Researcher: This site on the bacterial protein-export protein SecB sets a strand, with backbone groups available for hydrogen bonding, beside helices bearing both greasy and charged side chains. How does a nanobody satisfy all of that?

The target is: MAAGDPTGAPGVNSPGARIQVERIYLKDLSFESPQAPDVFRGEWKPDVQLDINTRANRLDGSRFEVVLTATLSARLDAVGGGEPRTGLIVEVQQAGVFLVEGVEGAPLQQILAMACPDILFPYVRETVDNIVVKGTFPPFMLAPVDFAALYREALRRHETMAGEKEN

The starting nanobody is: QVQLQESGGGLVQAGGSLRLSCAASGSLGITIGTGWYRQAPGKLRELVAAIIFNIFTDYADSVKGRFTISRDNAKNTVYLQMNSLKAEDTAVYYCNAYVSPDGEIYDYWGQGTQVTVSS

Co-folded model of the target and the binder:
């Protein structure tokens, strides 16, 4: 193999493995406004929570589906005490088919857990903002998420905890 | 305010099986990692098994082939199936969640569940 020339020969395990986006699509979307229309008569001051999960599966050879599931919940103070009420709930499953070549094992897992979600999340942000406006609620303007930083921190902590001997 | 609740521990004969469950209450935000750790008396806490981003799994060498970690995202519950148990597996098992609910990273632990393997 020529030095530094990835000519299509079997790849080496490298952080620089190639990712090609074959398709990005909305796999599922749900929107509920269970306190409508009464919710529109009062002030909108929800406690907003965002839950994000990923999953990935190999489709064949070097092709993978990665699904980023985001659930946004806007909770309102209870009327007359008790439990908070759901003012708004949105679930987005944003998916992509990715071609990932030249890697297996841990480098592949890094791409699927880090790079693929980074690519999908802007679509999630746009979809959430778009759908909440259809319910006549203010857009949430979800903050960016640095999946690469979170993944690196997770691995660093995992290695520290796995190798920890003084606890 | 995340709370983790372990269940499924107990006394079992060597060679037997147990399944631990850990249910999370509250919003996890971005789930970075979930897993199980254990601590025997007089010993350091050690990793047993972890799932990172629901994609990467890792096991301690001492449990590979015998233990299986899994997660039900809909229930926010992580499981540890423990087969072919040995006396050396006796420990308090702790559930862990490493999450980012608000951009900050938080490390939550359960109260622990005792697993005792008798000869």
């Amino acid at each position: 193999m020529a030095a530094g020339d990835p000519t299509g020969a079997p790849g080496v395990n490298s952080p620089g493995a190639r990712i090609q986006v074959e398709r990005i699509y909305l796999k599922d979307l749900s929107f509920e406004s269970p306190q409508a229309p009464d919710v529109f008569r009062g002030e909108w001051k929800p406690d907003v929570q965002l839950d994000i999960n990923t999953r990935a599966n190999r489709l064949d050879g070097s092709r993978f589906e990665v699904v980023l599931t985001a659930t946004l919940s806007a909770r309102l103070d209870a009327v007359g005490g008790g439990e908070p009420r759901t003012g708004l709930i949105v679930e987005v499953q944003q998916a992509g088919v990715f071609l990932v070549e030249g890697v297996e094992g841990a480098p592949l897992q890094q791409i699927l857990a880090m790079a693929c979600p980074d690519i999908l999340f802007p679509y999630v942000r746009e979809t959430v903002d778009n759908i909440v406006v259809k319910g006549t609620f203010p857009p949430f303007m979800l903050a960016p998420v640095d999946f690469a930083a979170l993944y690196r921190e997770a691995l660093r902590r995992h290695e520290t905890m796995a190798g920890e001997k003084e606890n | 305010q995340v709370q983790l609740q372990e269940s499924g521990g107990g006394l079992v004969q060597a060679g037997g099986s147990l399944r631990l469950s850990c249910a999370a209450s509250g919003s996890l935000g971005i789930t970075i990692g979930t897993g199980w750790y254990r601590q025997a008396p007089g010993k350091l806490r050690e990793l047993v098994a972890a799932i990172i981003f629901n994609i990467f799994t890792d096991y301690a060498d001492s449990v590979k082939g015998r233990f299986t970690i899994s997660r039900d995202n809909a229930k926010n519950t992580v499981y540890l199936q423990m087969n072919s148990l040995k006396a050396e597996d006796t420990a308090v098992y702790y559930c862990n969640a490493y999450v980012s609910p608000d951009g900050e990273i938080y490390d939550y632990w359960g109260q622990g569940t005792q697993v005792t393997v008798s000869s």

Modeller: Its CDR1 loop follows the strand, CDR2 reaches between strand and helices, and CDR3 meets the charged patch. All structures and binding outcomes here are computed, not measured. Numbering is sequential along each chain, not by an antibody scheme.

Researcher: In CDR1, binder G29 hydrogen-bonds through its backbone to target D51 and I52. Is the G29V variant a weaker or stronger partner?

Modeller: Much weaker, by prediction. No reliable pose emerges, but a branched side chain may crowd the close approach to the strand.

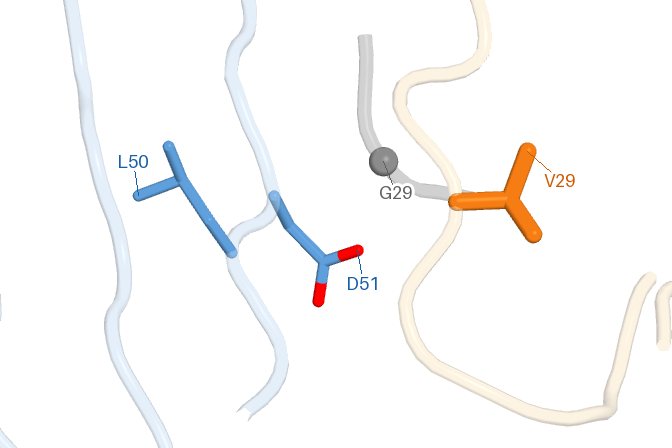
G29V overlaid on the earlier pose near target L50 and D51, with the old side chain gray, the new orange and target residues blue. Throughout, dashed lines are the polar contacts of just the one model drawn; the discussion ignores those that don't recur across predictions.

Researcher: Binder N96, in CDR3, hydrogen-bonds to target R157. Would N96T disrupt binding?

Modeller: Yes, predicted binding suffers, and the pose is uncertain. Threonine's hydroxyl may not reach as far as asparagine's amide.

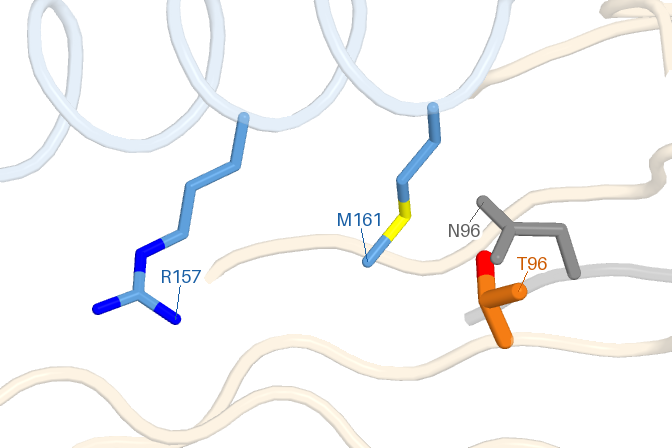
N96T beside target R157 and M161.

Researcher: Binder I55, in CDR2, nestles against target A56, Q109, L112 and A113. Your verdict on I55T: tighter, looser or the same?

Modeller: Far looser in the model, with no dependable placement. A smaller, polar side chain probably suits this largely nonpolar patch poorly.

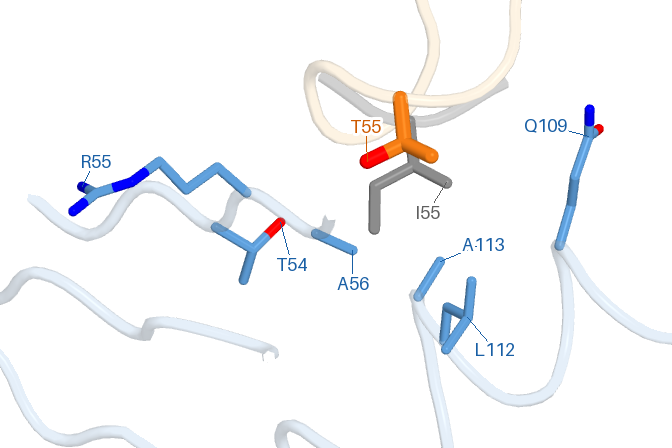
I55T overlaid on the earlier pose among target A56, Q109, L112 and A113.

Researcher: Does G29P, at the binder glycine bonded to target D51 and I52, favour binding or disfavour it?

Modeller: It is predicted to disfavour it heavily. The geometry is unresolved, but proline lacks a backbone NH and restricts the loop, either of which could spoil strand pairing.

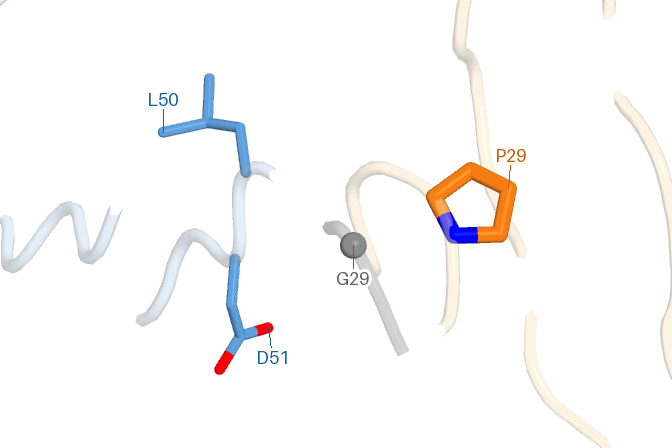
G29P near target L50 and D51.

Researcher: Does G29S undermine what the current lead does along that same strand?

Modeller: Yes, it is expected to, though less than valine or proline. There is no trustworthy pose, but even a small side chain seems unwelcome here.

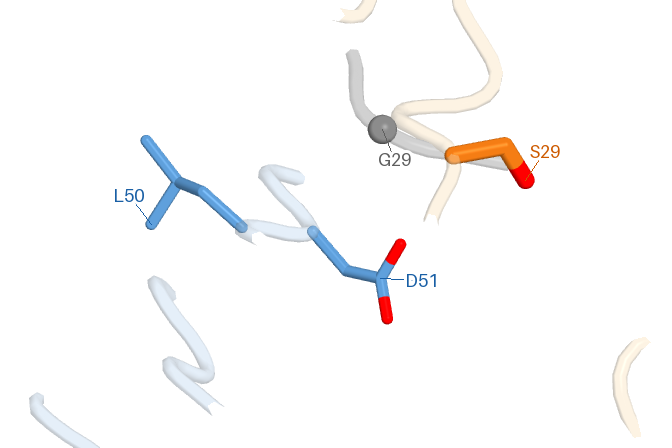
G29S overlaid on the earlier pose by target L50 and D51.

Researcher: Binder I30, in CDR1, rests against target I52, V145 and L150. Is I30S a help, a hindrance or neither?

Modeller: A large predicted hindrance, leaving the binding mode unclear. Serine presumably cannot fill the hydrophobic space between strand and helix.

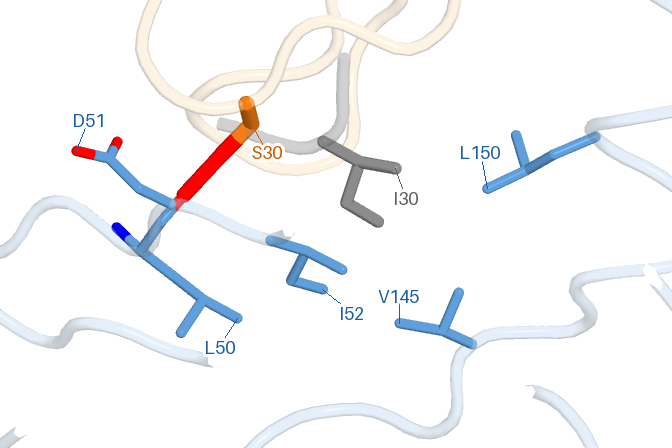
I30S with target I52, V145 and L150.

Researcher: Binder T31, in CDR1, only grazes target I52 and N53. Binder F53, in CDR2, contacts target A113, F147, L150 and Y151, and its backbone bonds to T54. Is T31I/F53M a weaker or stronger partner?

Modeller: Much stronger, the prediction says, and it becomes the current lead. Binder I31 still just grazes the same pair, while M53 lies against target L150, Y151 and A154. Binder I55 gains contact with target T54, but binder positions 53 and 54 lose their hydrogen bonds to it, and some helix contacts go too. Flexible methionine may fit the helix better, but the contacts don't readily explain the gain, and neither change can be credited alone.

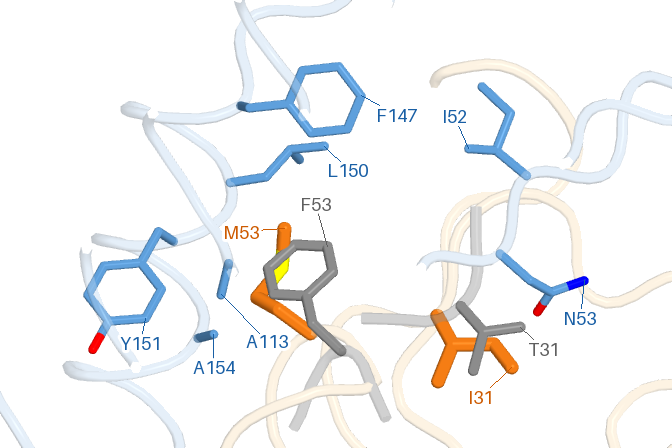
T31I/F53M with target I52, N53, F147, L150, Y151 and A154.

Researcher: In this lead, binder G29 still bonds to target D51 and I52. Would G29E disrupt binding?

Modeller: Yes, severely, as modelled. The pose moves, E29 keeps only the bond to target I52, and binder S27 loses target Q49 and D51. Repulsion from D51 may contribute, but every replacement tried falls short, suggesting a need for glycine's smallness or backbone freedom.

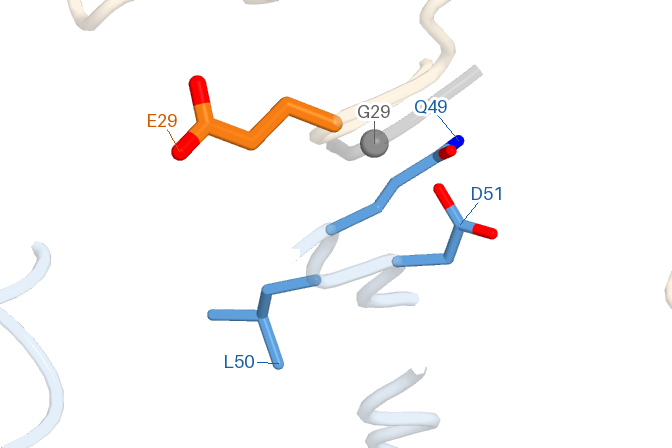
G29E beside target Q49, L50 and D51.

Researcher: N96G removes the binder amide that bonds to target R157. Tighter, looser or the same?

Modeller: Computed binding is far looser. G96 makes no lasting target contact, and binder S27 loses its hold on the strand. Since threonine also does worse, asparagine's bond probably matters.

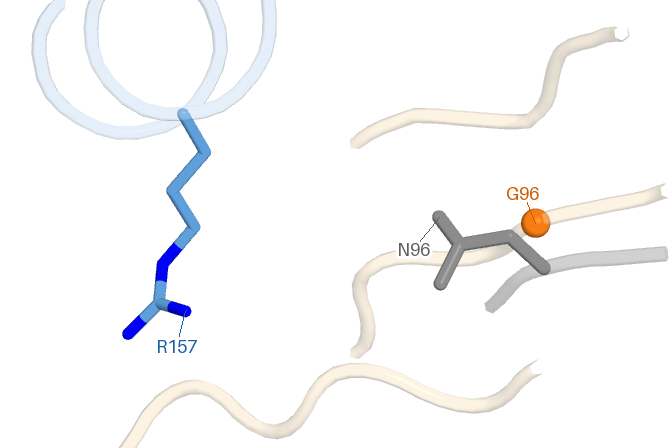
N96G with target R157.

Researcher: Binder Y98, in CDR3, hydrogen-bonds to target E153 and leans on both E153 and R157. Does Y98K favour binding or disfavour it?

Modeller: It strongly disfavours predicted binding. In a shifted pose, K98 touches target A154 and R157 without pairing with E153, and binder M53 loses target L150 and A154. A neutral ring with a hydroxyl likely suits these opposite charges better than another positive charge.

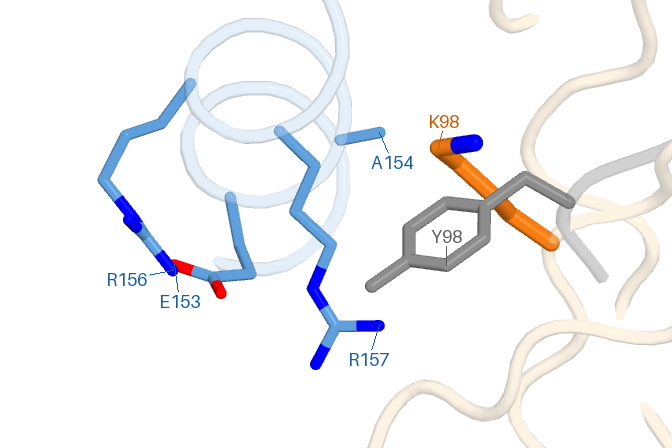
Y98K near target E153, A154 and R157.

Researcher: Binder F56, in CDR2, sits against target Q109. Does F56V undermine what the current lead does well?

Modeller: No, it builds on it in the predictions, and is carried forward. V56 still touches target Q109. Binder N54 trades its hydrogen bond to target N53 for one to the T54 backbone, and lies against both residues. The smaller side chain may let CDR2 settle toward the strand.

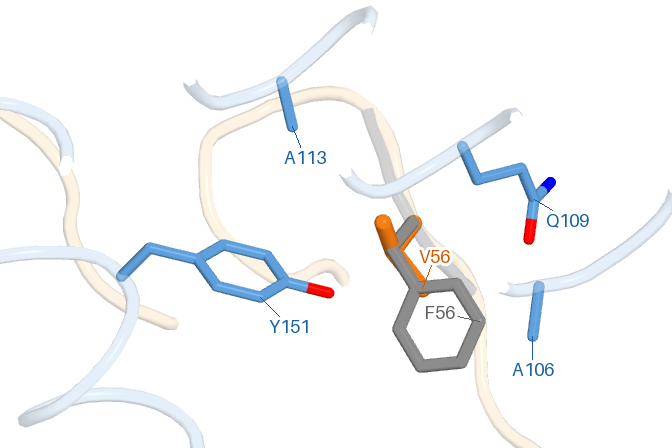
F56V with target Q109, A113 and Y151.

Researcher: Binder S27, in CDR1, touches target Q49 and hydrogen-bonds to D51. Would you call S27Y a help or a hindrance?

Modeller: A major hindrance to modelled binding. Y27 covers target Q49, L50 and D51 and bonds to the L50 backbone, but the D51 bond is gone, as is binder N73's bond to target N53. Broader contact apparently cannot replace a small, well-placed hydroxyl.

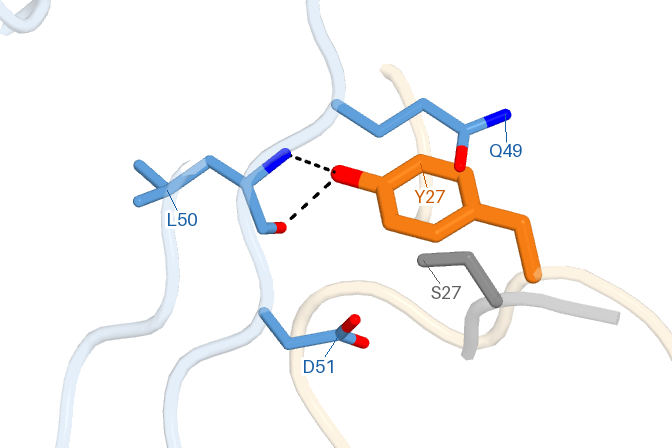
S27Y alongside target Q49, L50 and D51.

Researcher: In CDR3, binder S100 has no persistent target contact, and I105 now just brushes target E153. Is S100N/I105N a weaker or stronger partner?

Modeller: Apparently neither: predicted binding is about level, so the current lead stays. N100 skims target L150 and N105 skims target E153. Both positions seem peripheral enough to accept a polar amide.

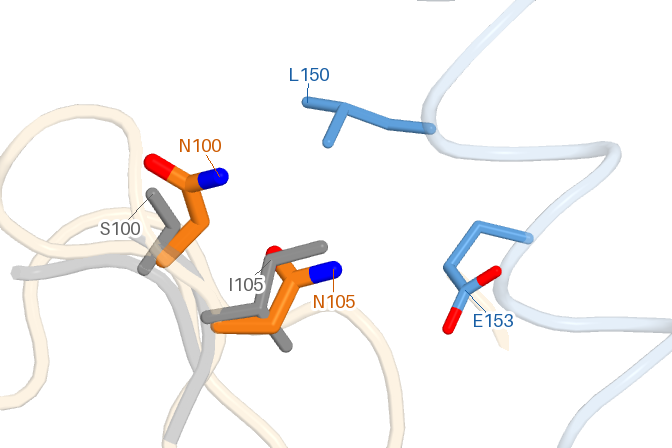
S100N/I105N near target L150 and E153.

Researcher: Binder D107, in CDR3, forms a salt bridge with target R157. Would D107G disrupt binding?

Modeller: Yes, a large loss is predicted. G107 does not engage the target, and binder S27 loses its bond to target D51. Removing the arginine's charge partner is the likely cause, perhaps compounded by a floppier loop.

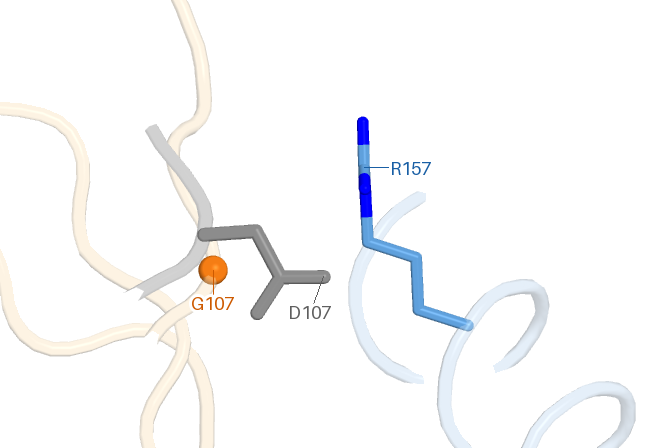
D107G with target R157.

Researcher: The binder's own I52, in CDR2, contacts target H158. Is binding with I52L tighter, looser or the same?

Modeller: Tighter, as computed, so the change is kept. L52 retains target H158 and also reaches A154. Leucine branches farther from the backbone, which may fit the same hydrophobic bulk more closely to the helix.

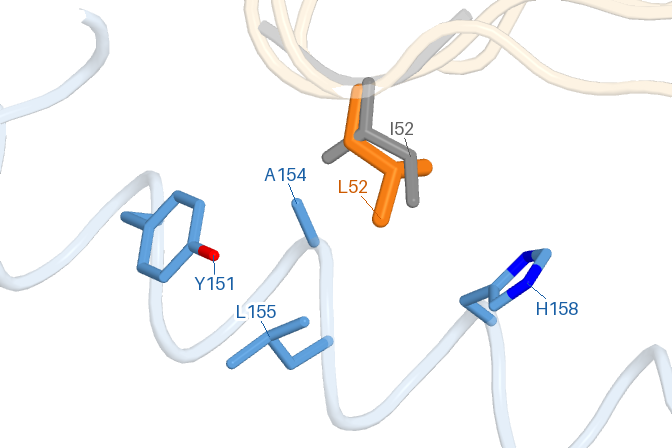
I52L among target Y151, A154, L155 and H158.

Researcher: Which design comes out best overall?

Modeller: T31I/I52L/F53M/F56V, predicted to bind far better than the start, with a confidently modelled interface.

Its sequence is: QVQLQESGGGLVQAGGSLRLSCAASGSLGIIIGTGWYRQAPGKLRELVAAILMNIVTDYADSVKGRFTISRDNAKNTVYLQMNSLKAEDTAVYYCNAYVSPDGEIYDYWGQGTQVTVSS

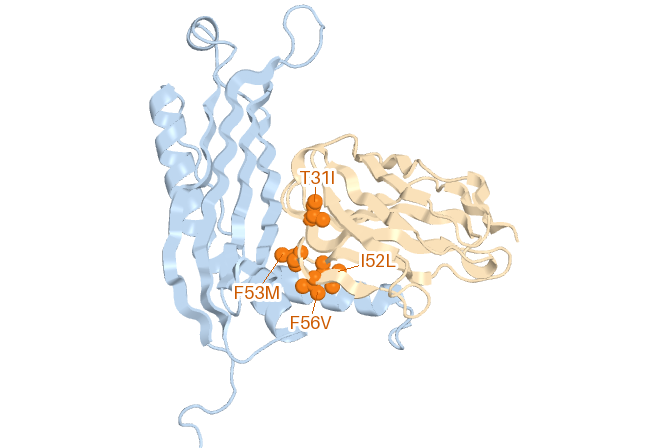
The final complex, with the target pale blue, the binder pale orange and side chains that differ from the start as orange spheres.

Researcher: What does this target want from a binder?

Modeller: Along the target strand at D51 and I52, the predictions favour a small hydroxyl at binder 27 and glycine at 29. They favour hydrophobic isoleucines at binder 30 and 55, where strand meets helices. Around target E153 and R157, they favour the binder's N96 amide, Y98 ring and hydroxyl, and D107 negative charge.

The room for improvement appears mainly in the shape of nonpolar side chains: leucine at binder 52, valine at 56, and methionine at 53 together with isoleucine at 31. Binder 100 and 105 tolerate a pair of asparagines. The predictions argue against replacing the glycine at 29, adding bulk at 27, making the hydrophobic anchors small and polar, putting lysine at 98, or stripping target R157 of its partners.